Editing a minibinder against a DUF3168 domain-containing protein

Our target is a DUF3168 domain-containing protein from Bacteroidales.

Target sequence: MINLLQYREYWEGVGRRVDSITEVLPVTIDEQMGKKIQSLPANSVNLFVFPPLAESDAKNVDNFKEVNKCVVFVMAKYDPQRRSSFDVLEQTQPIIDEVKSILLNDQRAGCPVMRVEVDSIDTAPETELYGRFAGWSIAFKVTSY

Starting binder: SKGAKNFFRILERYKNYGLDIAFFLLLLLLEHKEEFGSDFIEEFVDEAVKAFDEFKKENPDVSEEVIKNFNEVVERLRQ

The two are predicted to dock like this:
């Protein structure tokens, strides 16, 4: 499976390369995560990084590989009394496009961590159920050996 | 309701990527629930429970840990 430290370091690197991203946040389902979400600055653009889910994709031990199911979110914190979630989608679409471009360019350059299955990339708007957050998700698969 | 249909969509979209993703999105709502009316939150929670029950019928391999985590988020939303 993907080494989780390398995976986090990769996304922290993406956050540094994309000026519009204000913070990169590994996601945990706990009270500390809730407090962090509450404390995020107004108009911040946050890259939320979920742990990969790895499954075996090999038929024998000599050619063992895993498919890692990955999701990241680019979510802006916004005031819904001043802006619609659609306005926030318009704001964040160039940001997710830049993230996706980085991912594809790194894969093409032979990144040892991010062996992305390009045909698995699925981008979706994320607006409802989120209160003061809206943005985009990318779901994708990464092969590891 | 529209919120519950969206929650069911999220469960289906991410079921193979980890259901904790759907619960994280509920945490975003939970952290700002005071900006919503209590009637809205109550209606949303009731519809989300119905949607999750439907999801469990269509996905019988949902783990007990996932069910427990969902119930804990629901309890927090109802407080």
């Amino acid at each position: 499976m993907i080494n989780l430290l390398q995976y986090r370091e990769y996304w922290e690197g993406v956050g540094r390369r994309v000026d519009s991203i204000t913070e990169v946040l590994p996601v945990t389902i706990d009270e500390q995560m809730g407090k962090k979400i509450q404390s995020l600055p107004a108009n911040s653009v946050n890259l939320f990084v979920f742990p990969p889910l790895a499954e075996s994709d090999a038929k024998n031990v000599d050619n063992f590989k895993e498919v890692n199911k990955c999701v990241v979110f680019v979510m802006a914190k916004y005031d819904p009394q001043r802006r619609s979630s659609f306005d926030v989608l318009e704001q964040t679409q160039p940001i997710i496009d830049e993230v996706k471009s980085i991912l594809l360019n790194d894969q093409r350059a032979g990144c040892p961590v991010m062996r992305v299955e390009v045909d698995s990339i699925d981008t979706a708007p994320e607006t409802e159920l989120y209160g003061r957050f809206a943005g985009w998700s990318i779901a994708f698969k990464v092969t590891s050996y | 309701s529209k919120g519950a249909k969206n929650f069911f969509r999220i469960l289906e979209r991410y079921k193979n990527y980890g259901l904790d993703i759907a619960f994280f999105l509920l945490l975003l709502l939970l952290e700002h629930k005071e900006e919503f009316g209590s009637d809205f939150i109550e209606e949303f929670v009731d519809e989300a429970v119905k949607a999750f029950d439907e999801f469990k019928k269509e996905n019988p391999d949902v783990s007990e840990e996932v069910i427990k985590n969902f119930n804990e988020v629901v309890e927090r939303l109802r407080q």

Every structure and every statement about binding here comes from computation, not from experiment.

1. We begin by editing the binder with Lys2→Glu + Asn6→Glu + Phe7→Met + Leu28→Asp, and the variant is predicted to bind much more weakly than the starting design. No reliable complex emerges, so we reason from the old contacts. Leu28 rests against the target's Ile37, Tyr130 and Phe133, a greasy patch that probably suits a carboxylate poorly. Both new glutamates could also repel the target's Glu128.

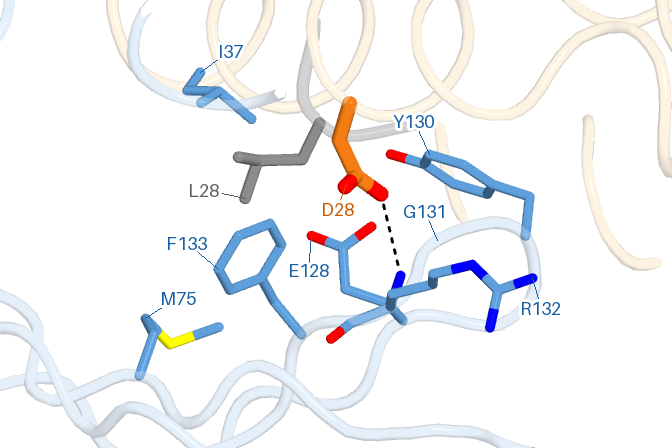
Leu28→Asp near the target's Ile37, Tyr130 and Phe133, with the old side chain gray, the new one orange and target residues blue. Dashes in these pictures mark polar contacts in a single prediction; the text counts only contacts that most of the models share.

2. With Arg13→Tyr + Glu31→Tyr, predicted binding is far weaker, and the binder finds no convincing placement. Tyrosine cannot replace the salt bridge from Arg13 to the target's Asp122. The other new ring may crowd the target helix at Gly34 and Ile37, where the binder's Glu31 sits.

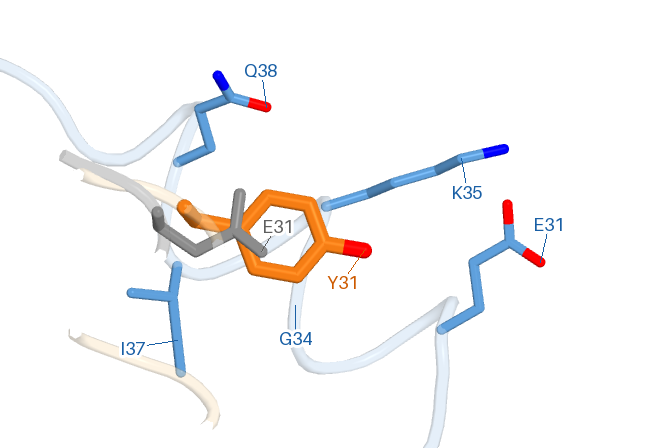
Glu31→Tyr beside the target's Gly34, Ile37 and Gln38.

3. Glu31→Gln + His32→Asp is predicted to bind more tightly. In the binder's second helix, Gln31 lies against the target's Gln38 and Phe133 and hydrogen-bonds to its Lys77. Histidine at position 32 simply leans on the target's Arg132 and Phe133, whereas aspartate forms a salt bridge and a backbone hydrogen bond with Arg132. Either edit could be responsible. This becomes the parent sequence, the best so far and the basis for further edits and comparisons.

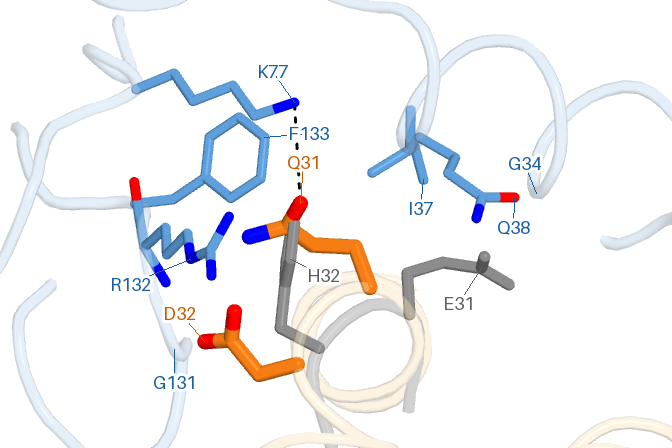
Glu31→Gln + His32→Asp with the target's Gln38, Lys77, Arg132 and Phe133.

4. Next comes Tyr17→Phe + Asp20→Gly + Leu27→Ile + Leu28→Gln, which is predicted to bind far more weakly. Without a trustworthy structure, we can only name suspects. Leu28 again gives way to a polar residue at a hydrophobic patch. Glycine may loosen the second helix where Asp20 meets the target's Ile29, and Tyr17 loses its hydroxyl near the target's Lys69.

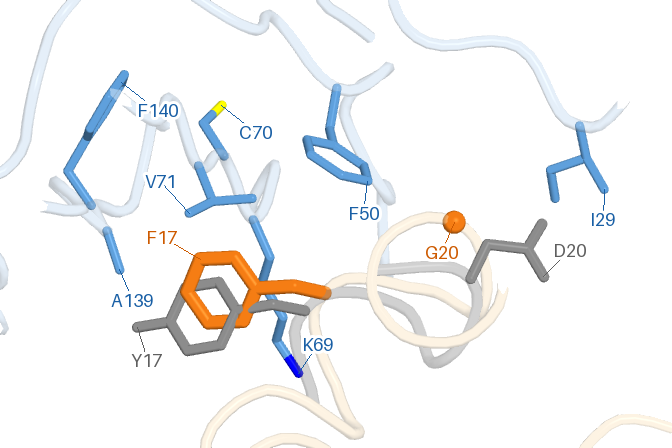
Tyr17→Phe + Asp20→Gly near the target's Ile29, Lys69, Val71 and Ala139.

5. For Ile21→Val + Leu27→Ala + Asp32→Ser, the prediction is much weaker binding, with no dependable pose. Every side chain shrinks. Valine may not reach the target's Phe50, Val71 and Phe73 as isoleucine does, and serine has no charge to pair with its Arg132. Leu27 only grazes the target here, so its part is unclear.

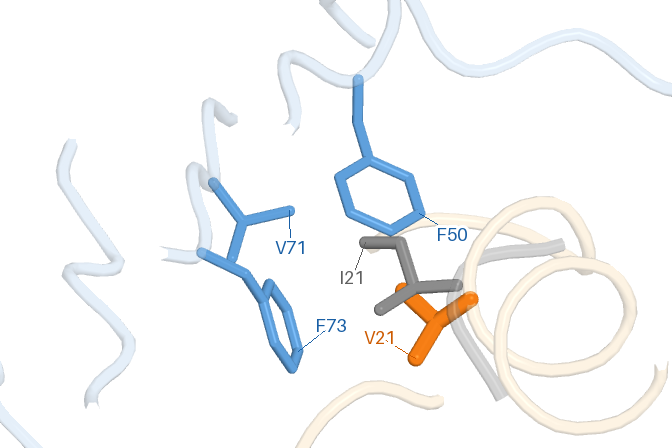
Ile21→Val facing the target's Phe50, Val71 and Phe73.

6. Arg9→Tyr + Ile21→Phe + Phe23→Met + Leu25→Ile is predicted to bind much more weakly. The model cannot settle on a complex. Arg9's salt bridge to the target's Glu128 is no longer possible, and phenylalanine at position 21 may be too bulky against the target's sheet. Isoleucine, branched nearer the backbone, could also disturb Leu25's fit with the target's Phe73 and Tyr130.

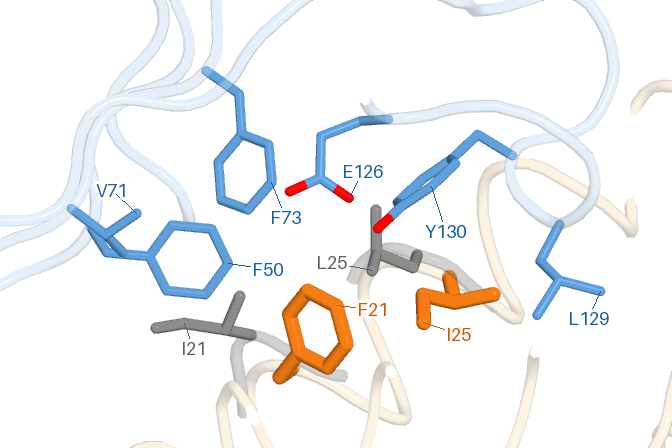
Ile21→Phe + Leu25→Ile near the target's Phe50, Val71, Phe73 and Tyr130.

7. The single edit Phe52→Leu gives tighter predicted binding. Neither side chain, in the binder's third helix, makes a lasting target contact, but the pose shifts. Binder Phe7 gains the target's Tyr130, and Arg9 reaches its Glu126 and the backbone of Pro125. Meanwhile, Arg13 loses the target's Glu126 and Ser137, and Ile21 loses its Phe73. The benefit is presumably indirect, perhaps through repacking of the binder's helices. We carry Leu52 forward.

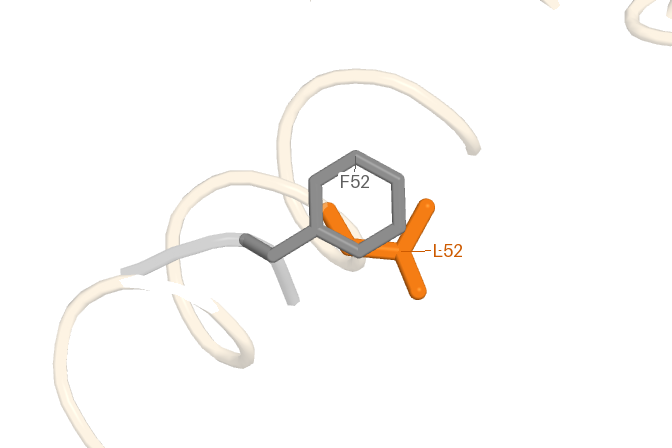
Phe52→Leu, with the old binder laid onto the new pose and no target residue close enough to draw.

8. Ile10→His + Gln31→Leu + Asp32→Tyr is predicted to bind far more weakly than this new parent sequence. His10 hydrogen-bonds to the target's Glu126 but abandons isoleucine's packing against Leu129 and Tyr130. Leu31 adds the target's Ile37, and Tyr32 spreads over its Gly131, Arg132 and Phe133, though without a salt bridge. Binder Arg13 also replaces Arg9 at the target's Glu126. The added packing apparently cannot repay these losses.

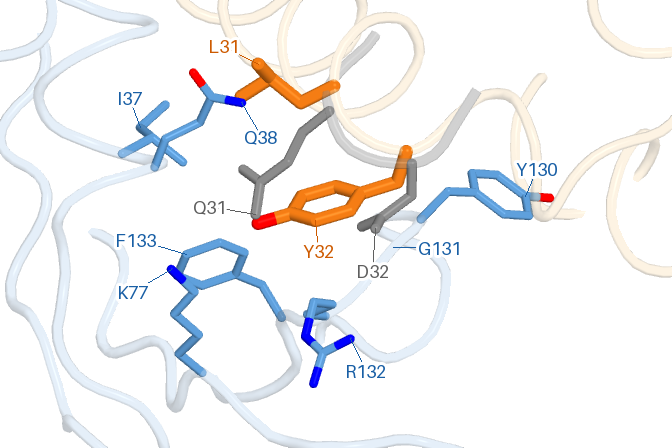
Asp32→Tyr + Gln31→Leu against the target's Ile37, Gln38, Arg132 and Phe133.

9. With Arg9→Val + Tyr14→Thr + Tyr17→Ser + Phe24→Glu, the variant is predicted to bind much more weakly and has no credible pose. Look at what the binder's rings do in the parent sequence. Tyr14 covers the target's Val71 and Phe73, Tyr17 lies across its Lys69 to Val71 and Ala139, and Phe24 sits among its Val27, Ile37, Phe48, Phe50 and Phe73. Small or charged replacements probably strip away the hydrophobic center of the interface.

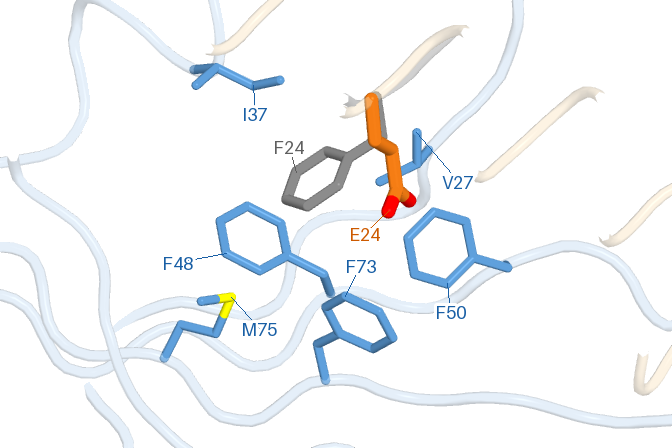
Phe24→Glu, laid onto the earlier design's pose, among the target's Val27, Ile37, Phe48, Phe50 and Phe73.

10. Lys2→Gln + Gly3→Ala + Phe23→Tyr + Glu35→Lys is predicted to bind more tightly. Tyr23 keeps phenylalanine's contacts with the target's Thr28, Ile29 and Met33, and adds a hydrogen bond to the backbone of its Asp30. Gln2 settles against the target's Glu128, and Ala3 may steady the first helix. Lys35 brings a positive charge near the target's Arg132, so not every edit need be helping. All four enter the parent sequence.

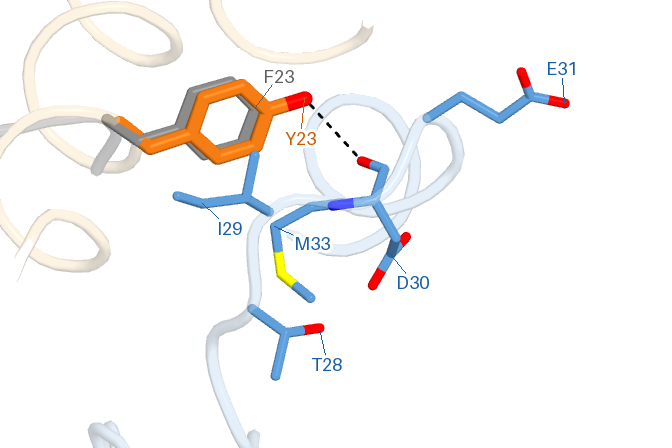
Phe23→Tyr beside the target's Thr28, Ile29, Asp30 and Met33.

11. Asn6→Phe + Ile10→Lys makes predicted binding far weaker. Asn6 hydrogen-bonds to the backbone of the target's Thr127, while phenylalanine only brushes that loop. Lys10 bonds with the target's Pro125 backbone and Glu126, but trades packing on Leu129 for Tyr130, which binder Phe7 loses. A new salt bridge is no guarantee, perhaps because charged groups must shed water to form it.

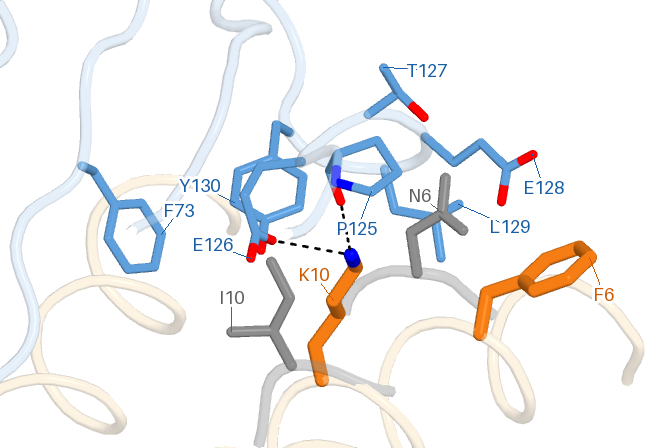
Ile10→Lys + Asn6→Phe along the target's Pro125 to Tyr130.

12. Now take Ala3→His + Phe7→Leu + Phe24→Gln, predicted to bind much more weakly. No reliable arrangement appears. Ala3 hardly meets the target, and Phe7 rests on its Leu129 and Tyr130. The likeliest problem is the loss of Phe24, since even an uncharged amide is a poor match for the nonpolar pocket around the target's Phe48 and Phe50.

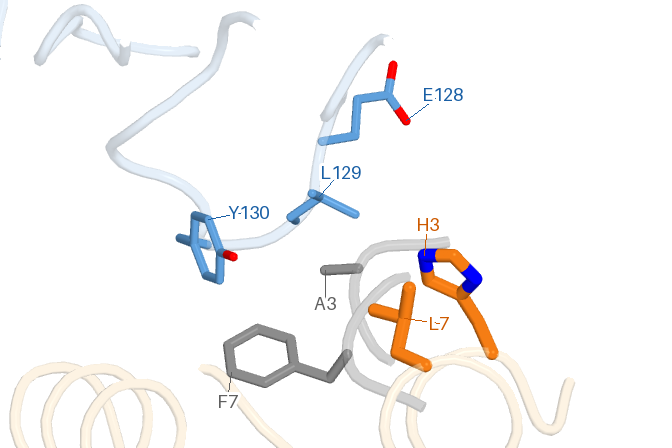
Ala3→His + Phe7→Leu, laid onto the earlier design's pose, near the target's Glu128, Leu129 and Tyr130.

13. Tyr17→Phe + Ile21→Pro + Val66→Thr is predicted to bind more weakly. Phe17 keeps the same target neighbors as tyrosine, and Thr66, in the fourth helix, still touches the target's Ile29, though with a more polar side chain. Pro21 holds the target's Phe50 but lets go of Val71, while binder Leu19 gains the target's Ile29. These modest changes do not identify a cause.

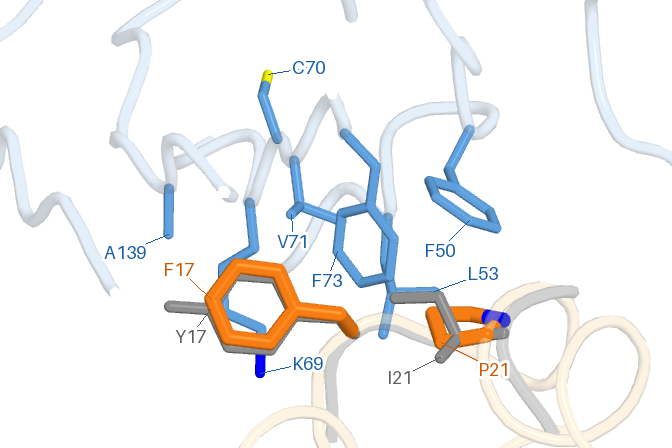
Tyr17→Phe + Ile21→Pro over the target's Phe50, Lys69, Val71 and Ala139.

14. Phe7→Leu + Asp20→Glu + Val66→Ala leaves predicted binding about the same. Leu7 keeps the target's Tyr130 but loses Leu129, the longer Glu20 reaches beyond the target's Pro51 to Val27 and Ile29, and Ala66 still meets that Ile29. Gains and losses may cancel, and the parent sequence stays. Leucine's acceptability at position 7 here strengthens our suspicion of Phe24→Gln in variant 12.

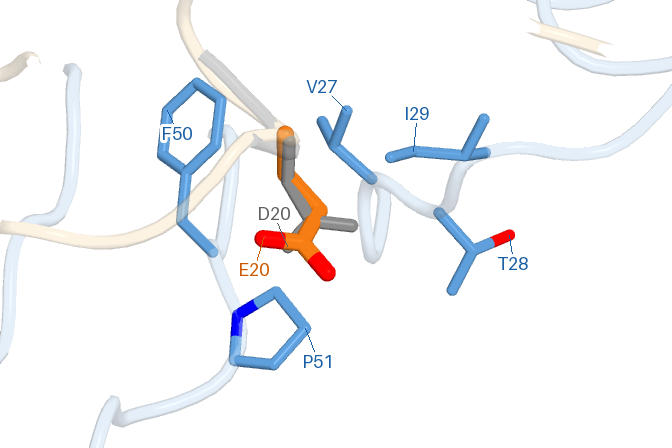
Asp20→Glu near the target's Val27, Ile29 and Pro51.

15. Much weaker binding is predicted for Arg9→Ala + Tyr14→Ala + Leu28→Arg, which yields no believable complex. Arg9 makes only a glancing contact at this stage. Tyr14, however, supplies both packing on the target's Val71 and Phe73 and a hydrogen bond to its Ser137. Replacing Leu28 also puts a long, charged side chain by the target's Phe133, where it might repel neighboring Arg132.

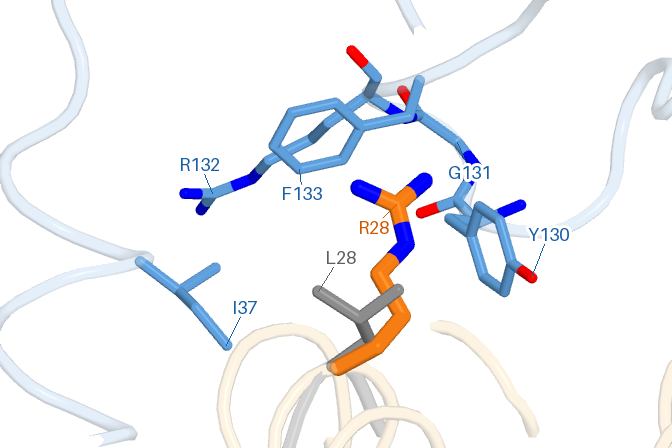
Leu28→Arg, laid onto the earlier design's pose, near the target's Tyr130, Arg132 and Phe133.

16. On its own, Ile10→Tyr is predicted to bind more weakly. Tyrosine touches the target's Glu126 and Leu129 just as isoleucine does, but binder Asn6 loses its hydrogen bond to the target's Thr127 backbone. The rigid ring may nudge the first helix away from this loop, a cost apparently not offset by a new contact between binder Asn69 and target Glu31.

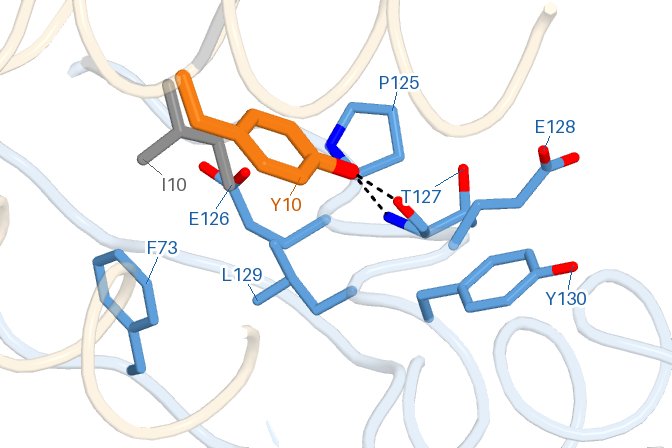
Ile10→Tyr beside the target's Glu126, Thr127 and Leu129.

17. With Ile10→Met + Asp20→Ala + Ile21→Pro, the variant is predicted to bind more tightly. Flexible, nonpolar Met10 keeps the target's Glu126 and Leu129 and extends to its Phe73. Ala20 makes only light contacts, but removes a charge beside the target's Phe50 and Pro51. Pro21 again keeps only the target's Phe50, and proline is often tolerated near a helix's start. Because it also appears in variant 13, its effect probably depends on the accompanying edits. This becomes the parent sequence.

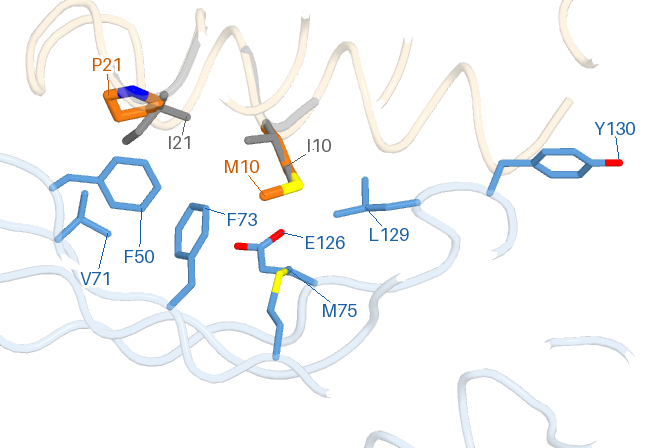
Ile10→Met + Ile21→Pro against the target's Phe50, Phe73, Glu126 and Leu129.

18. Asn16→Gly is predicted to bind about as tightly as before. This loop residue hydrogen-bonds to the target's Lys69 through its own backbone, which glycine can do too, so the side chain seems dispensable. Binder Ala20 gains packing on the target's Phe50 without clear benefit, and we keep Asn16.

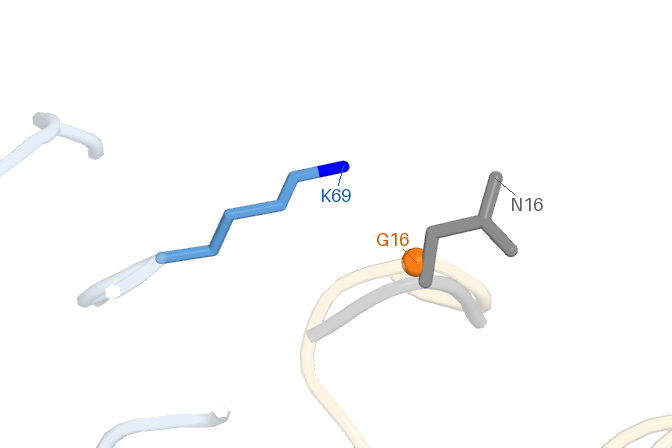
Asn16→Gly next to the target's Lys69.

19. Phe36→Tyr produces essentially no change in predicted binding. From the loop after the second helix, either ring rests on the target's Tyr130, and the added hydroxyl finds no target partner. The parent sequence keeps Phe36.

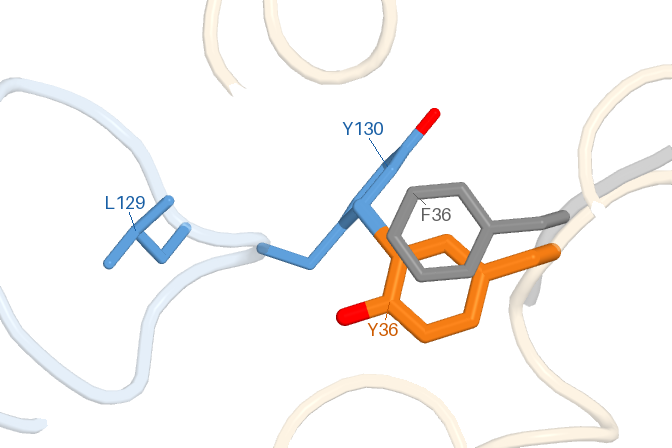
Phe36→Tyr near the target's Leu129 and Tyr130.

The best design overall is variant 17, which is predicted to bind far more tightly than the start, with a confidently modelled interface. It carries Lys2→Gln + Gly3→Ala + Ile10→Met + Asp20→Ala + Ile21→Pro + Phe23→Tyr + Glu31→Gln + His32→Asp + Glu35→Lys + Phe52→Leu.

Final binder: SQAAKNFFRMLERYKNYGLAPAYFLLLLLLQDKEKFGSDFIEEFVDEAVKALDEFKKENPDVSEEVIKNFNEVVERLRQ

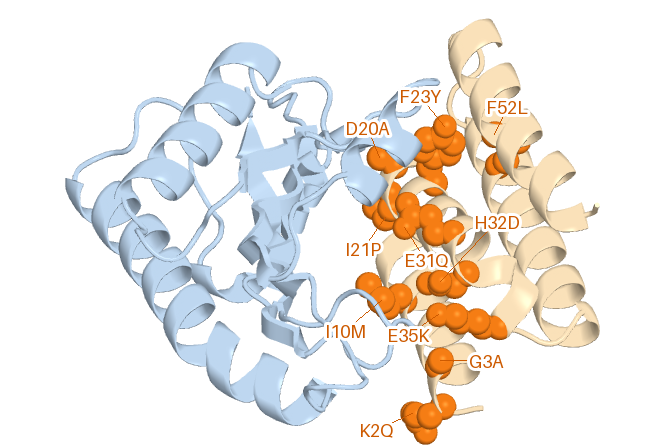
The whole final complex, with the target pale blue, the binder pale orange and side chains that differ from the start as orange spheres.

So what does this target want? The predictions favor a hydrophobic center, with binder Phe24 in the pocket around the target's Phe48 and Phe50, Tyr14 and Tyr17 across its sheet at Val71, and Leu28 against its Leu129 and Phe133. Position 10 appears to suit a nonaromatic, hydrophobic side chain such as methionine, and positions 20 and 21 can be compact.

Around that center, the predictions favor well-placed polar groups: binder Asn6 and Tyr23 bonding to the target's backbone, Arg13 pairing with its Asp122, and Asp32 with its Arg132. Leucine is preferred to phenylalanine at binder position 52, away from the interface, while positions 16 and 36 tolerate the edits tried.

They argue against polar or charged residues at binder positions 24 and 28, small ones at 14, tyrosine at 10, and giving up the acid at 32. Most of this rests on combined edits, so it is less certain than the single-edit results at positions 10, 16, 36 and 52.